Researcher: The target is a HEPN domain-containing protein from Rhodospirillales.

Target sequence: MPDSPTAKTFFALAEEDLRAAELSMEAAPHSAYSLLARAAEKAAKAVLCHEGIRPPKTHSLDALASLLPVDHKWRLPIGDLENISIAAVSAGYPTTEGTPFDLPSAEEMKKSAAEVRKLVSGIHRYLGLSRP

Starting binder: GVIYNLGGNKVVVSKELAEKLDELAKEFIELGESEEEGFRFLAAGKKEYVKGMSEEERELAIKMIREILEHAEEMSEEERRNFEEALKALESV

Backbone model:
């Protein structure tokens, strides 16, 4: 299918969030982790728009993936990152005691960033946005 | 069969079951009432995620999990345990 302007915009915003996460991971890890999840979410929404599906408001990668056909190339890769989405919701808010939520280890955060980068790069190629 | 991923639990189900489960998931998404927006957290067995669900959301999640437990073609013992614990949490509310 040809790209919709909405799909192209979601993807551009996903890449922006991912780049910001990569640049800020050491200095602002809670914000960076939230940006990783937002990047994956926007990339998933770009795929939905590309397929002619209106993305719902949800932050759940599982919910977004479930709107794609069961054998869709991107369904499982999107759903596989749900744990990042879960952790990012917590990372954006204080605990009930008013303290920051514990983040995953620095090694786990680097792994999460690489997984999101892999998803975004694959979706980029899938959408065909790299060539005029 | 096809791989169906729910809350990090990957099971093998028929394509027909996967499509039925997706129809139920779409109903759940359209309700949109739970704080975390996902019975998918329940597959990890964490009771705190049930707290914000409406009765309608719980009923859909229960139906999805029962369909998986009854009809999955392949499921590991760990995955079965996760779904059974999520079901227990949903039913205890």

Modeller: All structures and binding changes here are computed, not measured, and reflect how a structure prediction model rates each variant's interface.

Researcher: The first trial makes V2M, E36V and F41Y in the binder. None of the original residues has a steady target contact. What happens?

Modeller: The trio is predicted to boost binding and becomes the reference. M2 rests against target V70, Y41 meets target I86, and V36 grazes target T58. Covering nonpolar surface probably helps, though no single substitution can take the credit.

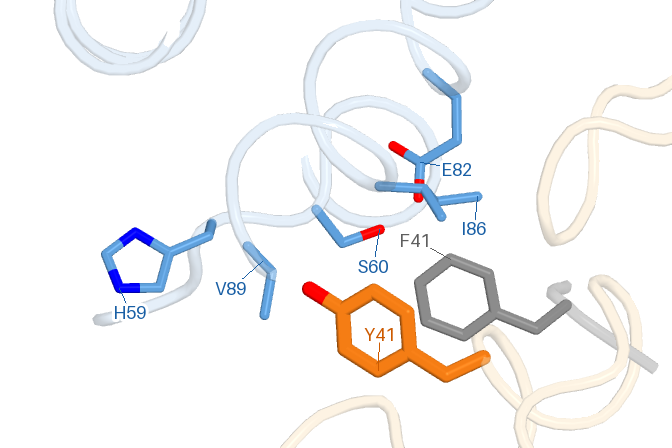
F41Y near target I86 and V89, with the old side chain gray, the new one orange and target residues blue. In every panel, a dashed line is a polar contact in that particular model; the description keeps to bonds found in a majority of the models.

Researcher: Next is I29D. In the binder's first helix, I29 lies against target P56, A63 and L67.

Modeller: This is a poorer predicted binder, so the reference stays. D29 loses all three contacts, probably because a short, charged side chain suits that hydrophobic patch badly.

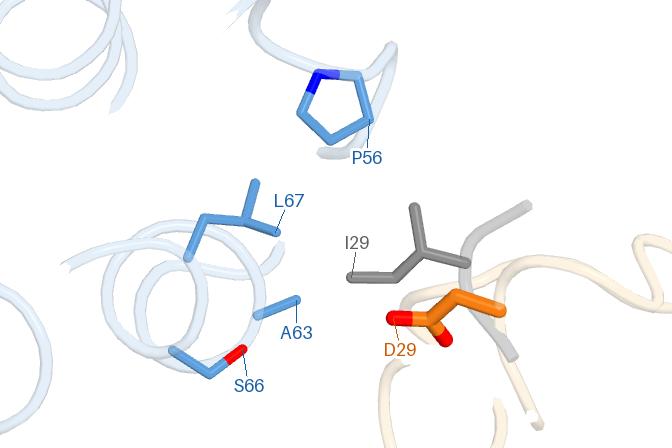
I29D with target P56, A63, S66 and L67.

Researcher: What about Y4F? Y4, on the binder's first strand, only brushes target S66 and R75.

Modeller: It is predicted to destabilize the complex greatly, leaving no reliable placement for the binder. Only a hydroxyl is removed, so that group may matter, but such light contacts don't explain the size of the effect.

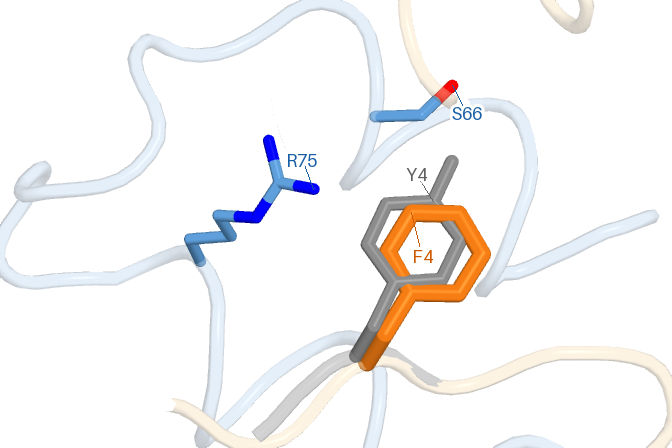
Y4F with target S66 and R75.

Researcher: And E37D, in the binder's second helix? E37 just reaches target T58 and S60.

Modeller: The predicted complex is more stable, and this becomes the reference. D37 hydrogen-bonds to target T58 and to the backbone of H59 and S60, while binder V36 settles against T58. The shorter side chain seems to hold its carboxylate at the right distance for this loop's hydrogen-bond donors.

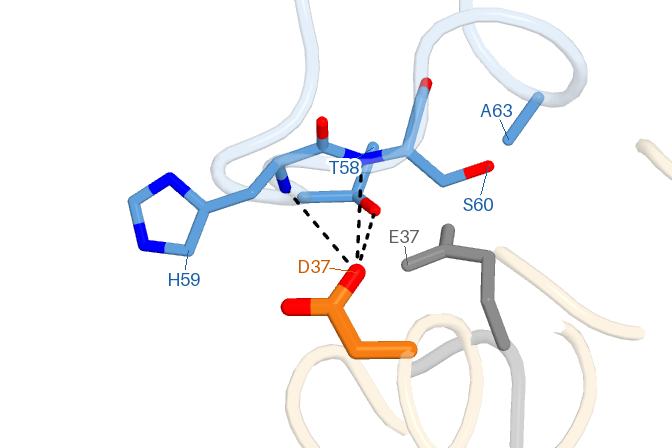
E37D with target T58, H59 and S60.

Researcher: Now I29Q with E33D. Binder I29 contacts target P56 and L67, and binder E33 leans on target K57.

Modeller: Predicted binding falls sharply. Q29 keeps P56 but loses L67, D33 hardly reaches K57, and binder D37 loses its hydrogen bond to T58. A polar residue at 29 may again be unwelcome, though the shortening at 33 could also contribute.

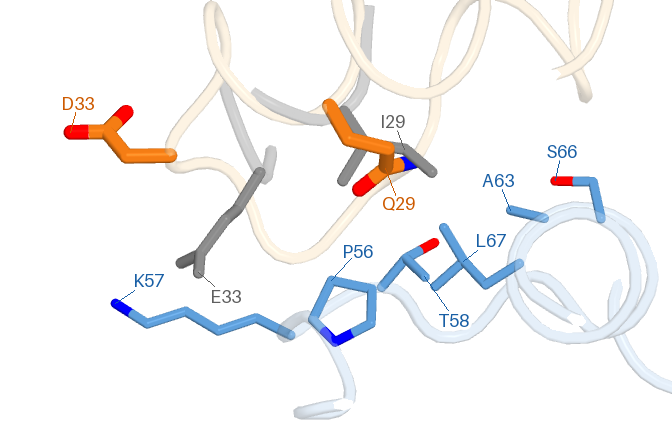
I29Q and E33D with target P56, K57 and L67.

Researcher: What does K46A do? K46 sits in a binder loop, in glancing contact with target I86 and S90.

Modeller: It gives a much poorer predicted binder. A46 has no steady contact, and binder N5 loses its hydrogen bond to target D80. The lysine might help position the binder, but its own contacts hardly account for this.

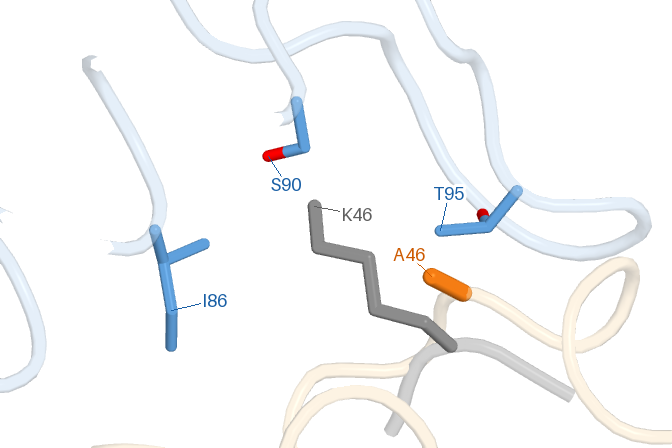
K46A with target I86 and S90.

Researcher: Take M2V, V36Y and D37E together. Binder M2 touches target V70, V36 touches T58, and D37 hydrogen-bonds to the target loop from T58 to S60.

Modeller: These are predicted to diminish binding greatly. V2 still meets V70, but Y36 lies against target A63 instead of T58, and E37 lacks the bond to the S60 backbone. Larger side chains may fit this loop less snugly.

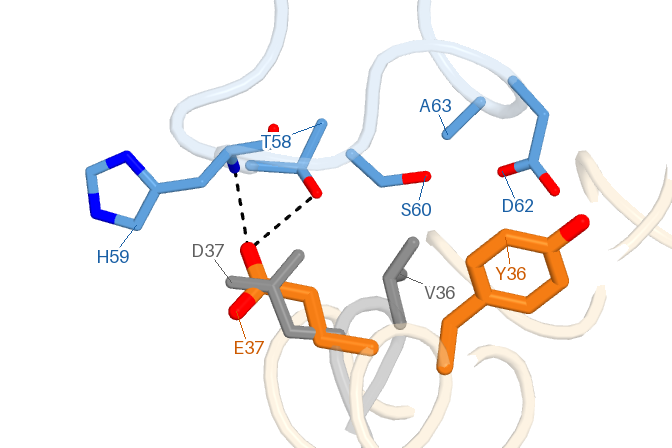
D37E and V36Y with target T58, H59, S60 and A63.

Researcher: How about M2L with G7I? Binder M2 rests on target V70, and G7, in a loop, makes a backbone hydrogen bond to target D62.

Modeller: The pair strongly destabilizes the predicted complex. Both contacts survive, yet binder N5 and K10 lose their hydrogen bond and packing, respectively, with target D80. A branched residue may strain a turn suited to glycine, although M2L could share the blame.

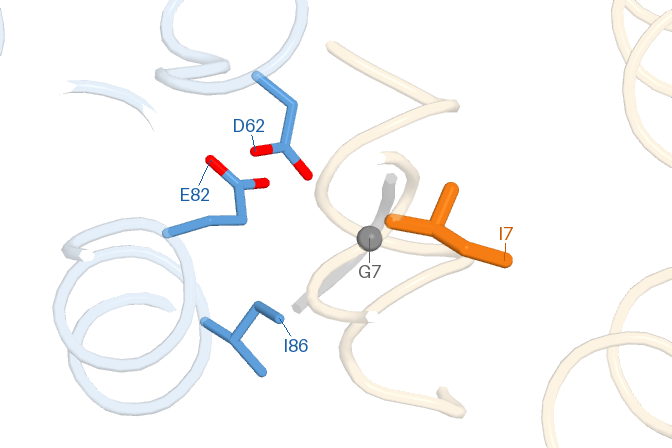
G7I with target D62, E82 and I86.

Researcher: Next, R40S and A44V in the binder's second helix. R40 forms a salt bridge with target E82, bonds to the H59 backbone and contacts S60 and I86. A44 skims I86.

Modeller: This variant is a far poorer predicted binder. Neither new residue touches the target steadily. Serine lacks arginine's reach and charge, a likely cause, though the two substitutions aren't separated.

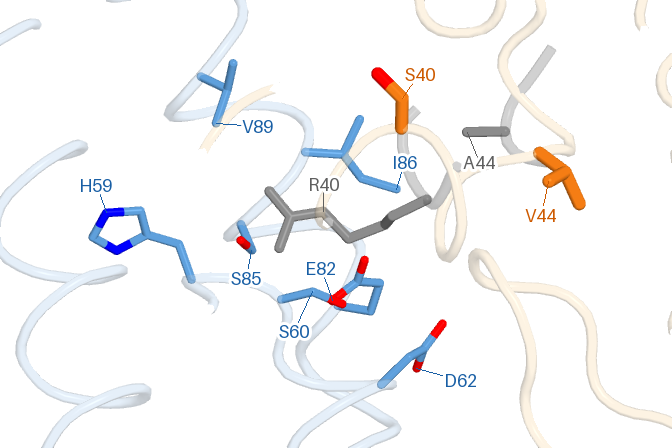
R40S and A44V with target H59, S60, E82 and I86.

Researcher: And L6E with G8N? Binder L6 lightly touches target D62, while G8 passes close to D62, E82, N83 and I86.

Modeller: Predicted binding drops steeply, and no dependable arrangement emerges. E6 could be repelled by this acidic region, or N8 could crowd the turn.

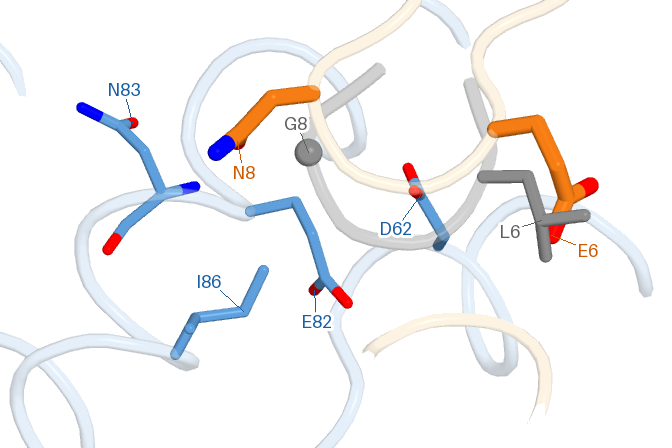
G8N and L6E with target D62, E82, N83 and I86.

Researcher: Consider N5D, I29T and Y41M. Binder N5 sits against target G79 and hydrogen-bonds to D80. I29 covers target P56 and L67, and Y41 covers I86 and V89.

Modeller: Together they are predicted to destabilize the complex severely, and the binder's position becomes uncertain. D5 would put one carboxylate beside another, while the other changes may weaken two hydrophobic contacts.

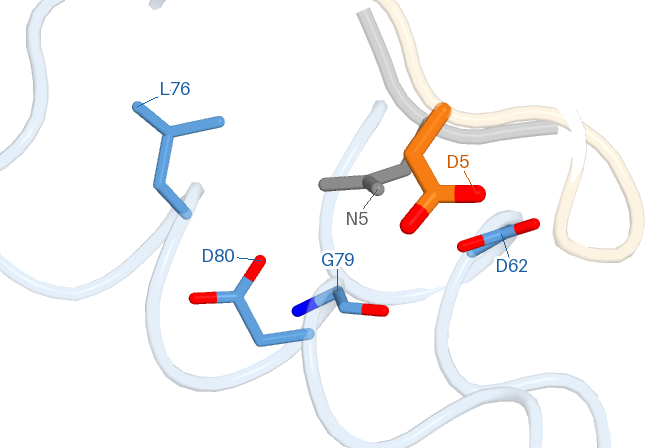
N5D with target L76, G79 and D80.

Researcher: Y4F comes up again, now with D37 in the binder. Y4 still only brushes target S66 and R75.

Modeller: Once more it is a much poorer predicted binder. This time there is a pose: F4 grazes R75 alone, and neighbouring N5 loses its bond to target D80. The hydroxyl may help keep this strand aligned.

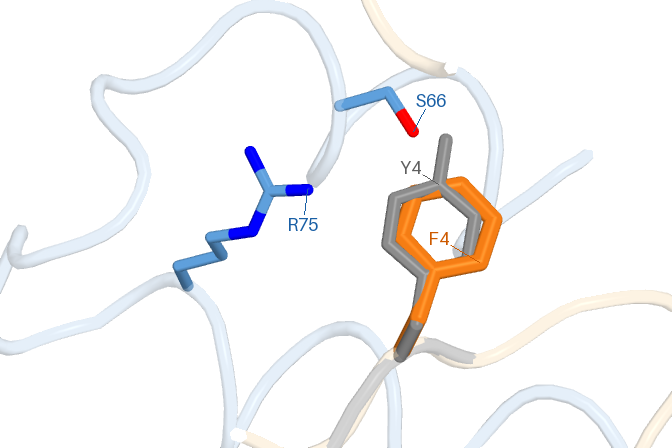
Y4F with target S66 and R75.

Researcher: What about L6H, A18P and V36T? Binder L6 and A18 make faint contact with target D62 and V70, respectively, and V36 rests on T58.

Modeller: The set is predicted to diminish binding heavily, with no trustworthy pose. Proline could disrupt the binder's first helix, but any of the three may contribute.

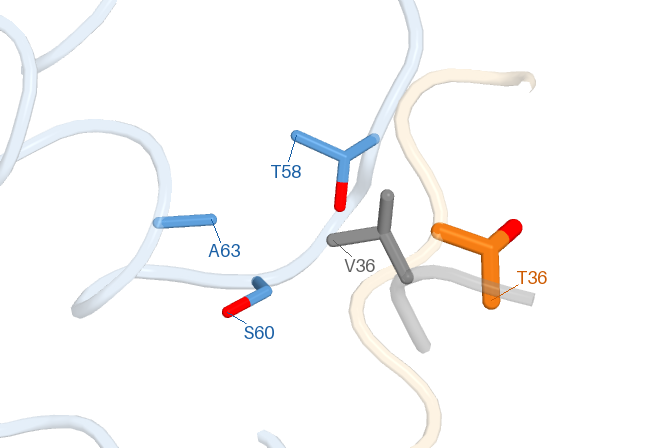
V36T, overlaid on the earlier design's pose, with target T58, S60 and A63.

Researcher: Now V36Y and D37E, keeping M2. Binder V36 and D37 both engage the target loop around T58.

Modeller: The predicted complex is again far less stable, so the earlier loss did not require M2V. Y36 shifts to target A63, and E37 bonds to T58 and H59 but misses S60. That fits aspartate's earlier advantage, although tyrosine's share remains unknown.

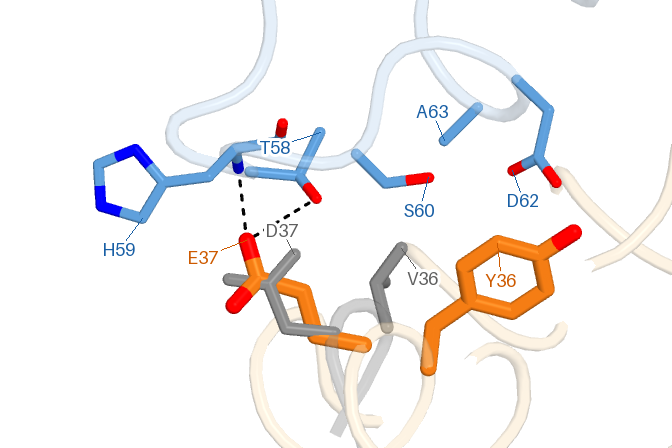
D37E and V36Y with target T58, H59, S60 and A63.

Researcher: Then M2F, Y4Q and A18M. Binder M2 contacts target V70, A18 just reaches it, and Y4 skims S66 and R75.

Modeller: Predicted binding is greatly diminished, and the binder cannot be placed with confidence. Two bulkier residues may crowd V70, and replacing Y4 was already costly on its own.

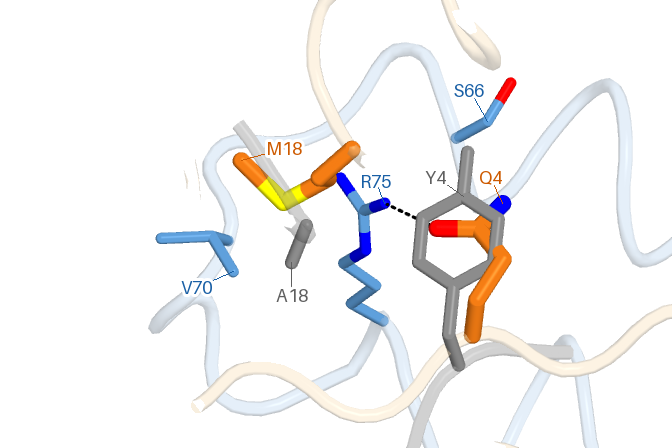
A18M and Y4Q with target S66, V70 and R75.

Researcher: What about I3F with E67L? Binder I3 lies on target L76, while E67, in the binder's fourth helix, has no steady target contact.

Modeller: This is a better predicted binder and becomes the reference. F3 stays on L76, and binder L67 remains clear of the target. Binder G8 gains a backbone hydrogen bond to target D62, and R40 swaps E82 for D62. The ring may cover L76 more fully, but E67L could also act through the binder's fold.

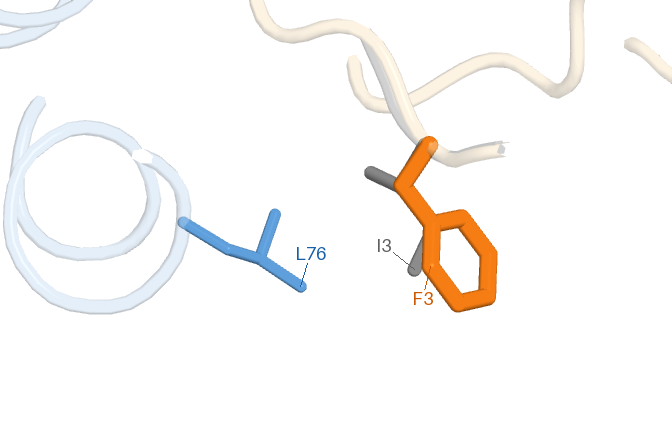
I3F with target L76.

Researcher: Which design is best overall?

Modeller: That one, carrying V2M, I3F, E36V, E37D, F41Y and E67L. It is a far better predicted binder than the start, with a confidently modelled interface.

Final sequence: GMFYNLGGNKVVVSKELAEKLDELAKEFIELGESEVDGFRYLAAGKKEYVKGMSEEERELAIKMIRLILEHAEEMSEEERRNFEEALKALESV

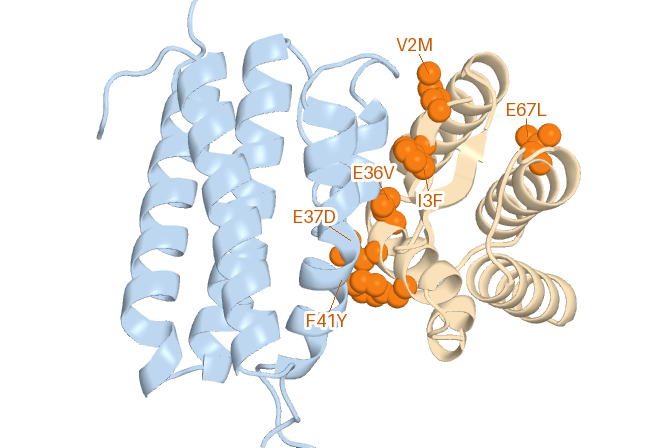
The final complex, with the target pale blue, the binder pale orange and side chains that differ from the start as orange spheres.

Researcher: So what does this target want from a binder?

Modeller: The predictions favor hydrophobic cover at several sites: binder M2 on target V70, F3 on L76, I29 on P56 and L67, and Y41 on I86 and V89. Of these, only position 29 was changed alone.

The target loop from T58 to S60 favors a short hydrogen-bond acceptor, binder D37, with compact V36 alongside. The target's acidic and basic residues take complementary partners: D62 pairs with binder R40 and the backbone of G7 and G8, D80 with N5 and K10, and R75 with D22.

The predictions also favor keeping binder Y4 and K46 despite their light contacts, and they disfavor aspartate at 29. More tentatively, since these changes came in groups, they argue against acids facing target D62 or D80, side chains on the turn's glycines, extra bulk at 36, a short residue at 40 and proline in the first helix.